Editing a nanobody against a bacterial KANL3/Tex30 hydrolase-like protein

The target was a bacterial KANL3/Tex30 alpha/beta hydrolase-like domain-containing protein: MIGELGSDGLVIGGKSMGGRMASLVADECEVAGLVCLGYPFHPPAKPEKTRTEHLAGLVTPTLVVQGDRDRFGTPEEVAGYELSGSIHVHWIPDGDHDLVPRKRSGRTAEQNWVEATEEILGFLNRIVG

The starting nanobody, numbered sequentially along its chain, was: QVQLQESGGGLVQPGGSLRLSCAASGSIYNIFLAGWYRQDPGKGRELVALIFGGDNTYYAGSVKGRFTISRDNAKNTVYLEMSSLKPEDTAVYYCNAIAILRPRRAGNFWGQGTQVTVSS

Computed backbone of the complex, before any changes:
């Protein structure tokens, strides 16, 4: 993953575990920014087994785009974590781990992915521009 | 500017296969996130597949196991290999990419679409 992105001014990212792997090397590789779609804060059945220790000290500017019904980390759970000030979490309404909303929410998967894309674009332009 | 050009669409029988290509041109530093969407007349675009770098992918449930998204960074090209095609897969397929450009600026780009028709 890292080898595909080049060097200075590099922004890296991934979905789920790919995003976590990128977060583990972001500071060491001195990348300019990090995007995680659906960060897996903990296994769904084991909320106490968090994957957040390194996030407390992360200096790389980071956008996490997370569904607010994501079983790997909900807004209530994440509000209790110690996350670096370099990390911004954007919550996608009614989105699950793949940002897919329930039918009754009145939202569509397209709307959720458009919102995620707009957040990513805004973040990237702040980093590279 | 960046331009995305889809190709590879066409008419195919149910059970058949097609490979879509999306070639990106312009002053691209890299493609950060690419994907394929499809659209029936009168409906919104439906996400089909996404790819970050490498093998970090997502597929809509309706195509999982039948479609494969991939990319060739040397050619700035994204592919969608479609197999076991069904009449329900009939749509215009659009390529989308979030790319970082030279000089440094990020943009969101769409192709003009390629028709896929699965005829029973």
């Amino acid at each position: 993953m890292i080898g595909e992105l080049g060097s200075d001014g590099l922004v890296i990212g991934g979905k789920s575990m790919g995003g976590r792997m990128a977060s583990l090397v972001a500071d060491e590789c001195e990348v300019a920014g990090l995007v995680c779609l659906g960060y897996p804060f903990h296994p769904p059945a084991k909320p106490e087994k968090t994957r957040t220790e390194h996030l407390a000290g992360l200096v790389t500017p980071t956008l996490v785009v997370q569904g607010d019904r994501d079983r790997f980390g909900t807004p209530e759970e994440v509000a209790g974590y110690e996350l670096s000030g370099s990390i911004h979490v954007h919550w996608i309404p009614d989105g699950d781990h793949d940002l897919v909303p329930r039918k009754r929410s009145g939202r569509t998967a397209e709307q959720n992915w458009v919102e995620a894309t707009e957040e990513i674009l805004g973040f990237l332009n702040r980093i590279v521009g | 500017q960046v331009q995305l050009q889809e190709s590879g669409g066409g008419l195919v029988q149910p059970g058949g296969s097609l490979r879509l290509s999306c070639a990106a041109s312009g002053s691209i530093y890299n493609i950060f996130l690419a994907g394929w969407y499809r659209q029936d007349p009168g409906k919104g675009r439906e996400l089909v597949a996404l790819i970050f770098g490498g093998d970090n992918t997502y597929y809509a449930g309706s195509v999982k196991g039948r479609f494969t998204i991939s990319r060739d960074n040397a050619k700035n090209t994204v592919y969608l290999e479609m197999s076991s095609l069904k009449p329900e897969d009939t749509a215009v397929y659009y390529c989308n990419a979030i790319a970082i450009l030279r000089p440094r600026r990020a943009g969101n780009f769409w192709g003009q679409g390629t028709q896929v028709t699965v005829s029973s």

All structures and changes in binding described here were computed, not measured.

The first variant was F32M+N56T. Binder Phe32, in CDR1, lay against target Val11, Ile12, Gly13, Val35, Ile120 and Leu124, while Asn56, in CDR2, touched target Gly14 and Lys15 and hydrogen-bonded to the Lys15 backbone. My read of the prediction was a large loss in affinity against the parent, here the starting design. Met32 reached only Val11 and Leu124, and Thr56 lacked the hydrogen bond. A flexible chain probably filled the hydrophobic patch less well than a ring, though either edit could have been costly.

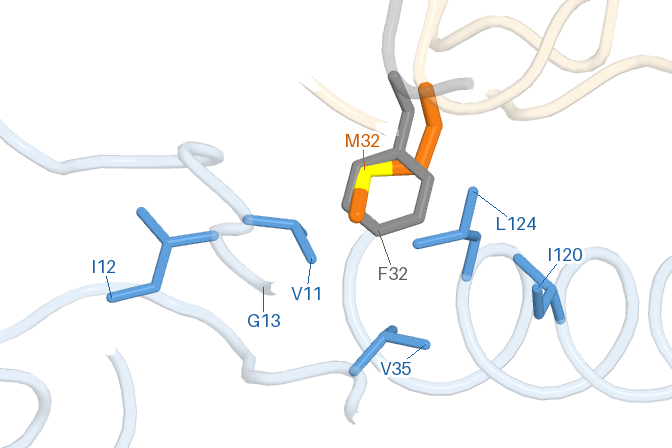
F32M beside target Val11, Val35, Ile120 and Leu124, with the old side chain gray, the new one orange and target residues blue. In every panel, a dashed line is a polar contact in that particular model; the text follows the consensus of the predictions, so the two can differ.

In L33E+I100T, binder Leu33 of CDR1 had grazed target Ile120, and Ile100 of CDR3 had rested on target Val128. Per the model, binding moved sharply downward from the parent. No reliable pose emerged, so the new contacts were unknown. Both edits put polar groups beside hydrophobic surface, where shedding water may have gone unrewarded.

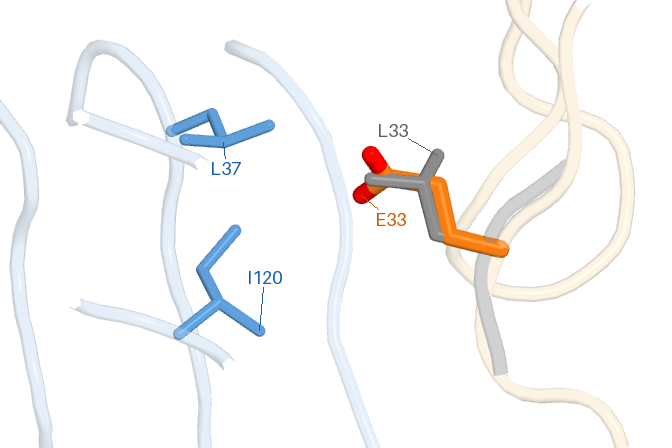
L33E laid onto the parent's pose, with target Leu37 and Ile120.

F32L+G53I replaced the binder's widely contacting Phe32 and also CDR2 Gly53, which had no lasting contact. The predicted effect on affinity was detrimental. The pose shifted, with Ile53 meeting target Ile12 and Gly13 but Leu32 keeping only Val11 and Leu124. Leucine thus lost the same neighbors as methionine had, suggesting that hydrophobicity alone could not stand in for the ring.

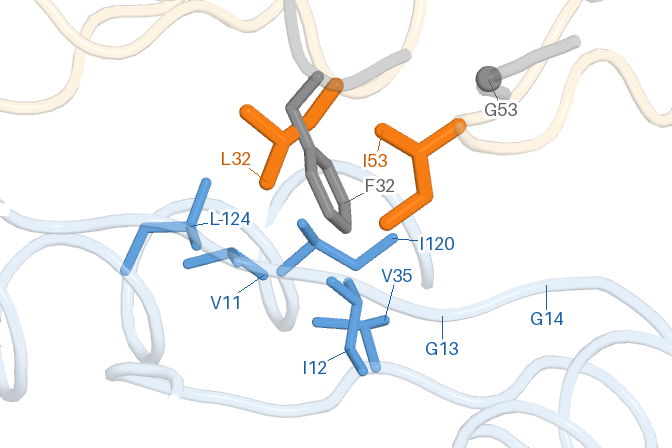
F32L+G53I with target Val11 through Gly14, Val35, Ile120 and Leu124.

G54T+R105K changed binder Gly54, a CDR2 residue without a steady partner, and CDR3 Arg105, which brushed target Asn125 and Val128. Predicted affinity came out essentially flat, and the parent stayed. Thr54 only skimmed target Met1, while Lys105 kept arginine's charge and faint contacts. Small gains and losses elsewhere may have canceled.

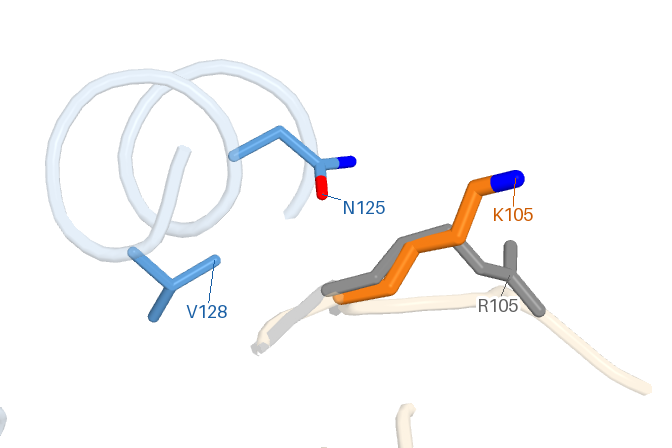
R105K beside target Asn125 and Val128.

N30P+L33S altered CDR1 at Asn30, which had no stable target contact, and Leu33, which lightly touched target Ile120. This variant's computed binding was far weaker than the parent's, and the model could not place it with confidence. Proline might have distorted the loop, or serine might have removed hydrophobic support.

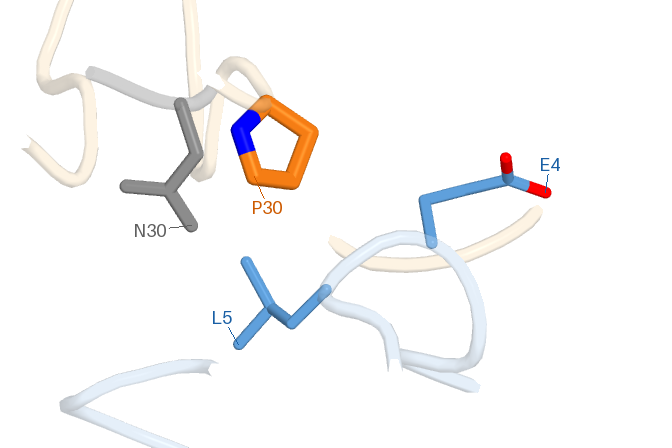
N30P with target Glu4 and Leu5.

I98L+A106L lay in CDR3. Binder Ile98 had packed against Thr117 and Ile120 on a target helix, and Ala106 had touched Leu124 and made a backbone hydrogen bond to Asn125 on the same helix. Following these edits, the complex showed severely impaired predicted binding. With no dependable pose, I could only infer that altered branching or extra bulk spoiled the fit.

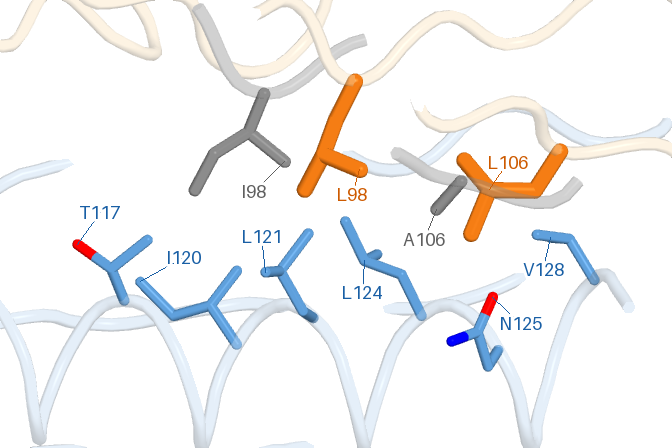
I98L+A106L with target Thr117, Ile120, Leu121, Leu124, Asn125 and Val128.

F32L+F52L removed two binder rings: Phe32 from its hydrophobic patch, and CDR2 Phe52 from target Gly13, Gly14 and Leu37. I read the prediction as a heavy loss of affinity. No pose was trustworthy. Glycines leave a backbone exposed for a flat ring to lie on, and leucine probably covered that surface poorly, adding to the likely cost at position 32.

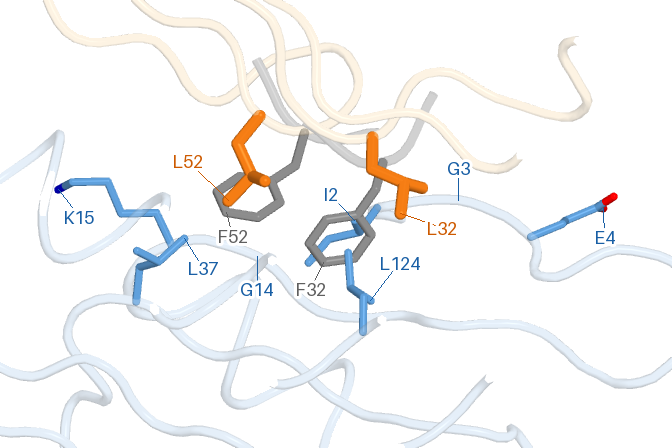
F32L+F52L with target residues including Gly14, Lys15, Leu37 and Leu124.

F32G+R105K deleted the side chain of binder Phe32 and again swapped Arg105, at the fringe of target Asn125 and Val128. Modelled binding fell far below the parent's, with no settled pose. Since R105K had appeared in a neutral variant, the emptied patch at position 32 was the likelier cause.

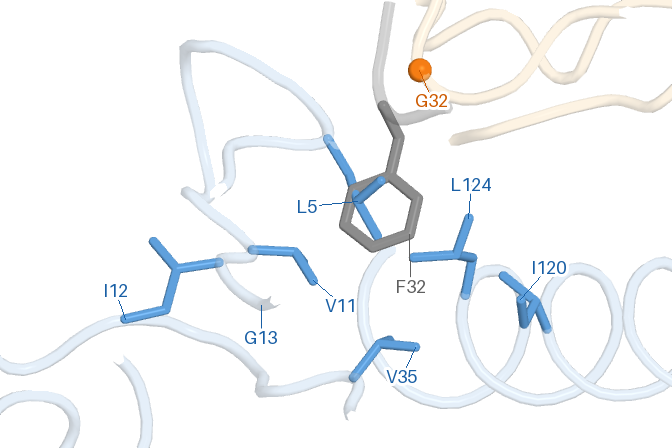
F32G with target residues including Val11, Val35, Ile120 and Leu124.

G54T+Y58D edited CDR2 at the unengaged Gly54 and at Tyr58, which lay against target Lys15 and Asp98. The predicted effect on affinity was beneficial, and this variant became the parent. Asp58 formed a salt bridge with Lys15, despite sitting near the like-charged Asp98. Thr54 now touched target Ile12 and hydrogen-bonded to the Gly13 backbone. Binder Leu33 and framework Tyr37 also engaged target Trp113, the tyrosine with a hydrogen bond, while binder Leu47 left it. G54T had brought no gain alongside R105K, so the salt bridge plausibly mattered, perhaps by helping to seat Thr54.

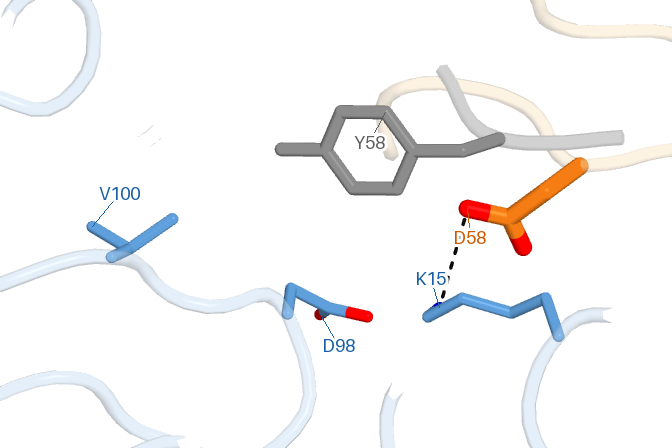
Y58D with target Lys15, Asp98 and Val100.

L50F+A106H enlarged binder Leu50, a CDR2 residue against target Trp113, and Ala106, against target Leu124 and Asn125. Predicted affinity dropped steeply from the new parent. The model offered no firm pose. Each edit brought a rigid ring into an existing close contact, so crowding was a reasonable guess.

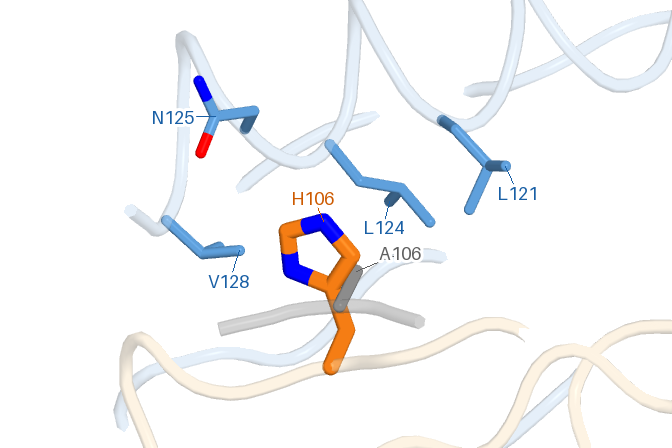
A106H with target Leu121, Leu124, Asn125 and Val128.

D58R+G107P changed binder Asp58, the partner of target Lys15, and CDR3 Gly107, which just reached target Leu121. The variant's computed binding was much weaker than the parent's, and its pose was uncertain. Arginine would have turned attraction to Lys15 into repulsion, although proline could equally have strained CDR3.

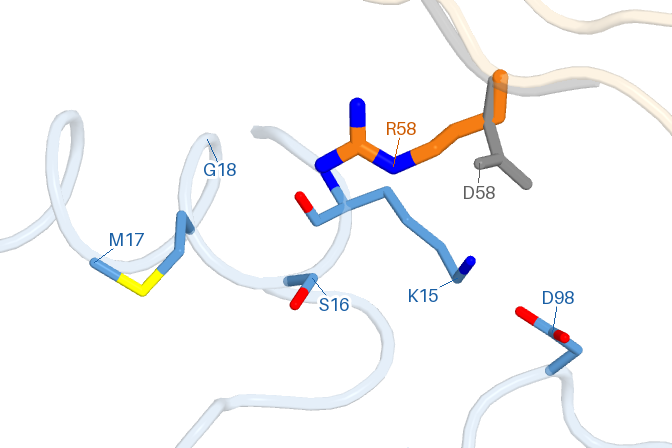
D58R laid onto the parent's pose, with target Lys15 through Gly18 and Asp98.

F52E+G107R replaced binder Phe52, which now spanned target Gly13, Gly14, Lys15 and Leu37, and Gly107 near target Leu121. Afterward, the complex showed greatly impaired predicted binding. Glu52 retained only the two glycines, and binder Asn56 lost its bond to the Lys15 backbone. Arg107 remained marginal, so trading a ring for a charge on a largely nonpolar surface seemed the main problem.

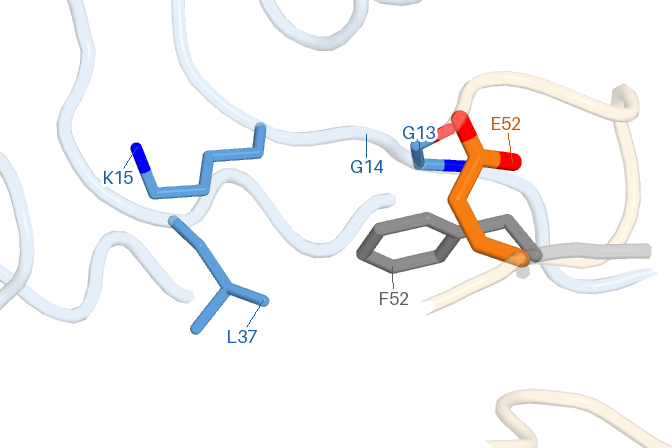
F52E with target Gly13, Gly14, Lys15 and Leu37.

N30W+G53N changed binder Asn30, by now faintly touching target Leu10, and Gly53, still without a steady contact. My read of the prediction was a gain in affinity, and the variant became the parent. Trp30 packed against target Leu10 and Val11, and Asn53 hydrogen-bonded to the Val11 backbone. Both appeared to add interactions without sacrificing any, one covering hydrophobic side chains and the other satisfying a polar backbone group. Their shares could not be separated.

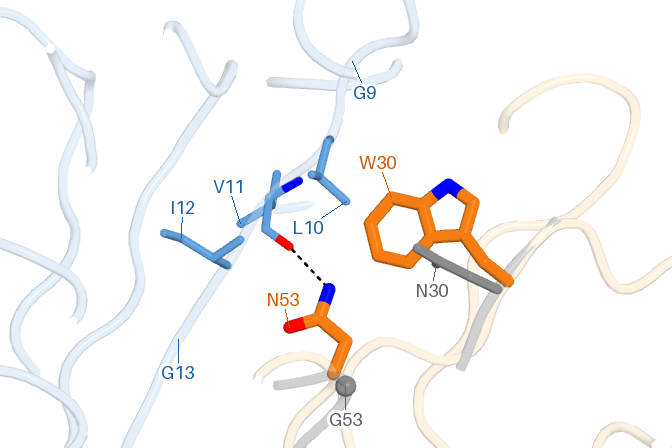
N30W+G53N with target Gly9 through Gly13.

N53M+A106H replaced binder Asn53, bonded to the target's Val11 backbone, and Ala106, beside target Leu124 and Asn125. According to the model, binding moved far downward, and no convincing pose remained. Methionine could not reproduce the amide's hydrogen bond, and histidine may again have been too bulky, but neither was tested alone.

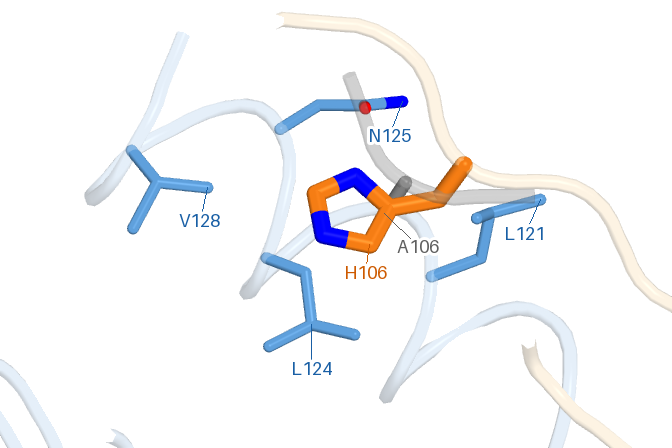
A106H beside target Leu121, Leu124, Asn125 and Val128.

R104E+A106L involved CDR3 Arg104, which touched target Asp8 and Val128 and hydrogen-bonded to the Asp8 backbone, and Ala106 at target Leu124 and Asn125. The expected effect on affinity was detrimental. Glu104 had no steady contact, plausibly repelled by Asp8. Leu106 packed against Leu121, Leu124 and Asn125 but lacked alanine's backbone hydrogen bond. A larger residue could therefore fit here, yet its added packing did not offset the pair's losses.

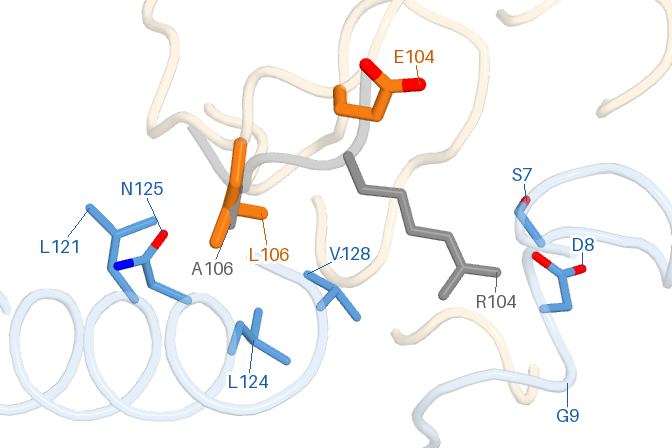
R104E+A106L with target residues including Asp8, Leu121, Leu124, Asn125 and Val128.

N53M+N56Y replaced two binder asparagines: Asn53, bonded to the target's Val11 backbone, and Asn56, bonded to the Lys15 backbone and touching Gly14 and Gly18. Predicted affinity was sharply down. Met53 traded its hydrogen bond for contacts with target Leu5 and Leu10. Tyr56 kept the Lys15 bond but left Gly14, and binder Phe52 lost contact with Lys15. The missing bond at position 53 and disturbed CDR2 packing could both have contributed.

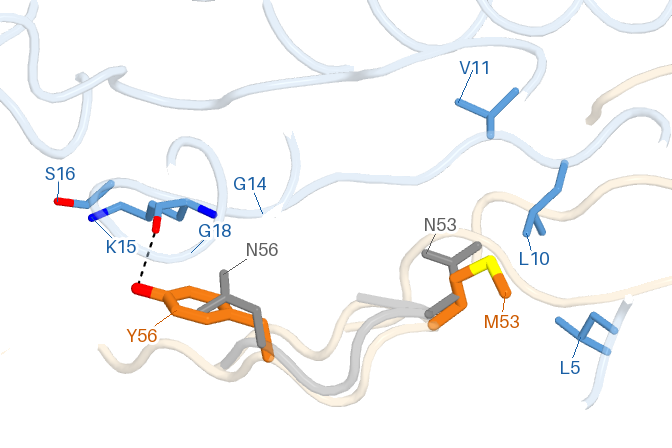
N53M+N56Y with target residues including Leu5, Leu10, Val11, Lys15 and Gly18.

Y29W+G107V changed CDR1 Tyr29, which grazed target Asp8, and CDR3 Gly107, which grazed target Leu121. Computed binding was on par with that of the parent, which was retained. Both new side chains stayed peripheral, though binder Asn108 gained contacts with target Thr117 and Leu121. The extra bulk apparently found little to cover.

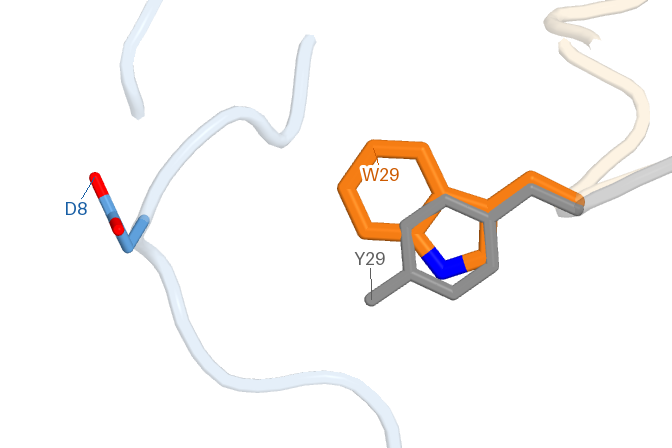
Y29W beside target Asp8.

L33F+F52D changed binder Leu33, against target Trp113, and Phe52, over target Gly13, Gly14, Lys15 and Leu37. With these edits, the complex showed badly impaired predicted binding. Asp52 held only the glycines, while Phe33 left Trp113 for Gly13, Gly14 and Leu37. Binder Tyr37 lost its hydrogen bond to Trp113, Leu50 lost contact with that residue, and Thr54 lost its bond to Gly13. Supplying the ring from another position seemed to disrupt the surrounding interactions.

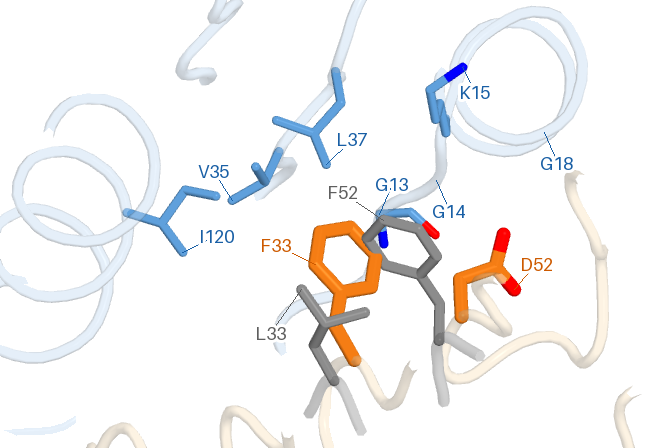
L33F+F52D with target residues including Gly13, Gly14, Lys15 and Leu37.

The best design overall carried N30W+G53N+G54T+Y58D. It had a confidently modelled interface and was predicted to bind far better than the starting nanobody. Its sequence was: QVQLQESGGGLVQPGGSLRLSCAASGSIYWIFLAGWYRQDPGKGRELVALIFNTDNTDYAGSVKGRFTISRDNAKNTVYLEMSSLKPEDTAVYYCNAIAILRPRRAGNFWGQGTQVTVSS

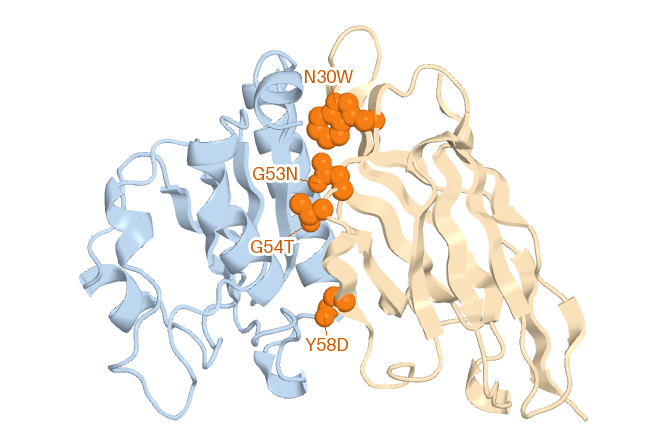
The whole final complex, with the target pale blue, the binder pale orange and the side chains that differ from the start as orange spheres.

For this target, the predictions favored a hydrophobic core with two binder rings: Phe32 among target Val11, Val35, Ile120 and Leu124, and Phe52 over Gly13, Gly14 and Leu37. Around it, they favored a large aromatic at binder position 30 against target Leu10 and Val11, and compact polar residues at 53, 54 and 56 to bond with the target backbone at Val11, Gly13 and Lys15. The preferred charges were an acid at binder 58, facing target Lys15, and arginine at 104, near target Asp8. Binder Leu33, Tyr37 and Leu50 held target Trp113, while Ile98, Ile100 and a small Ala106 followed the target helix from Thr117 to Val128.

The predictions disfavored variants that replaced either phenylalanine, put polar groups on hydrophobic contacts, reversed those charges, enlarged position 106 or introduced proline into the loops. Modest changes at peripheral binder positions 29, 105 and 107 made little predicted difference. Because every variant paired two edits, these preferences for individual residues remained inferences.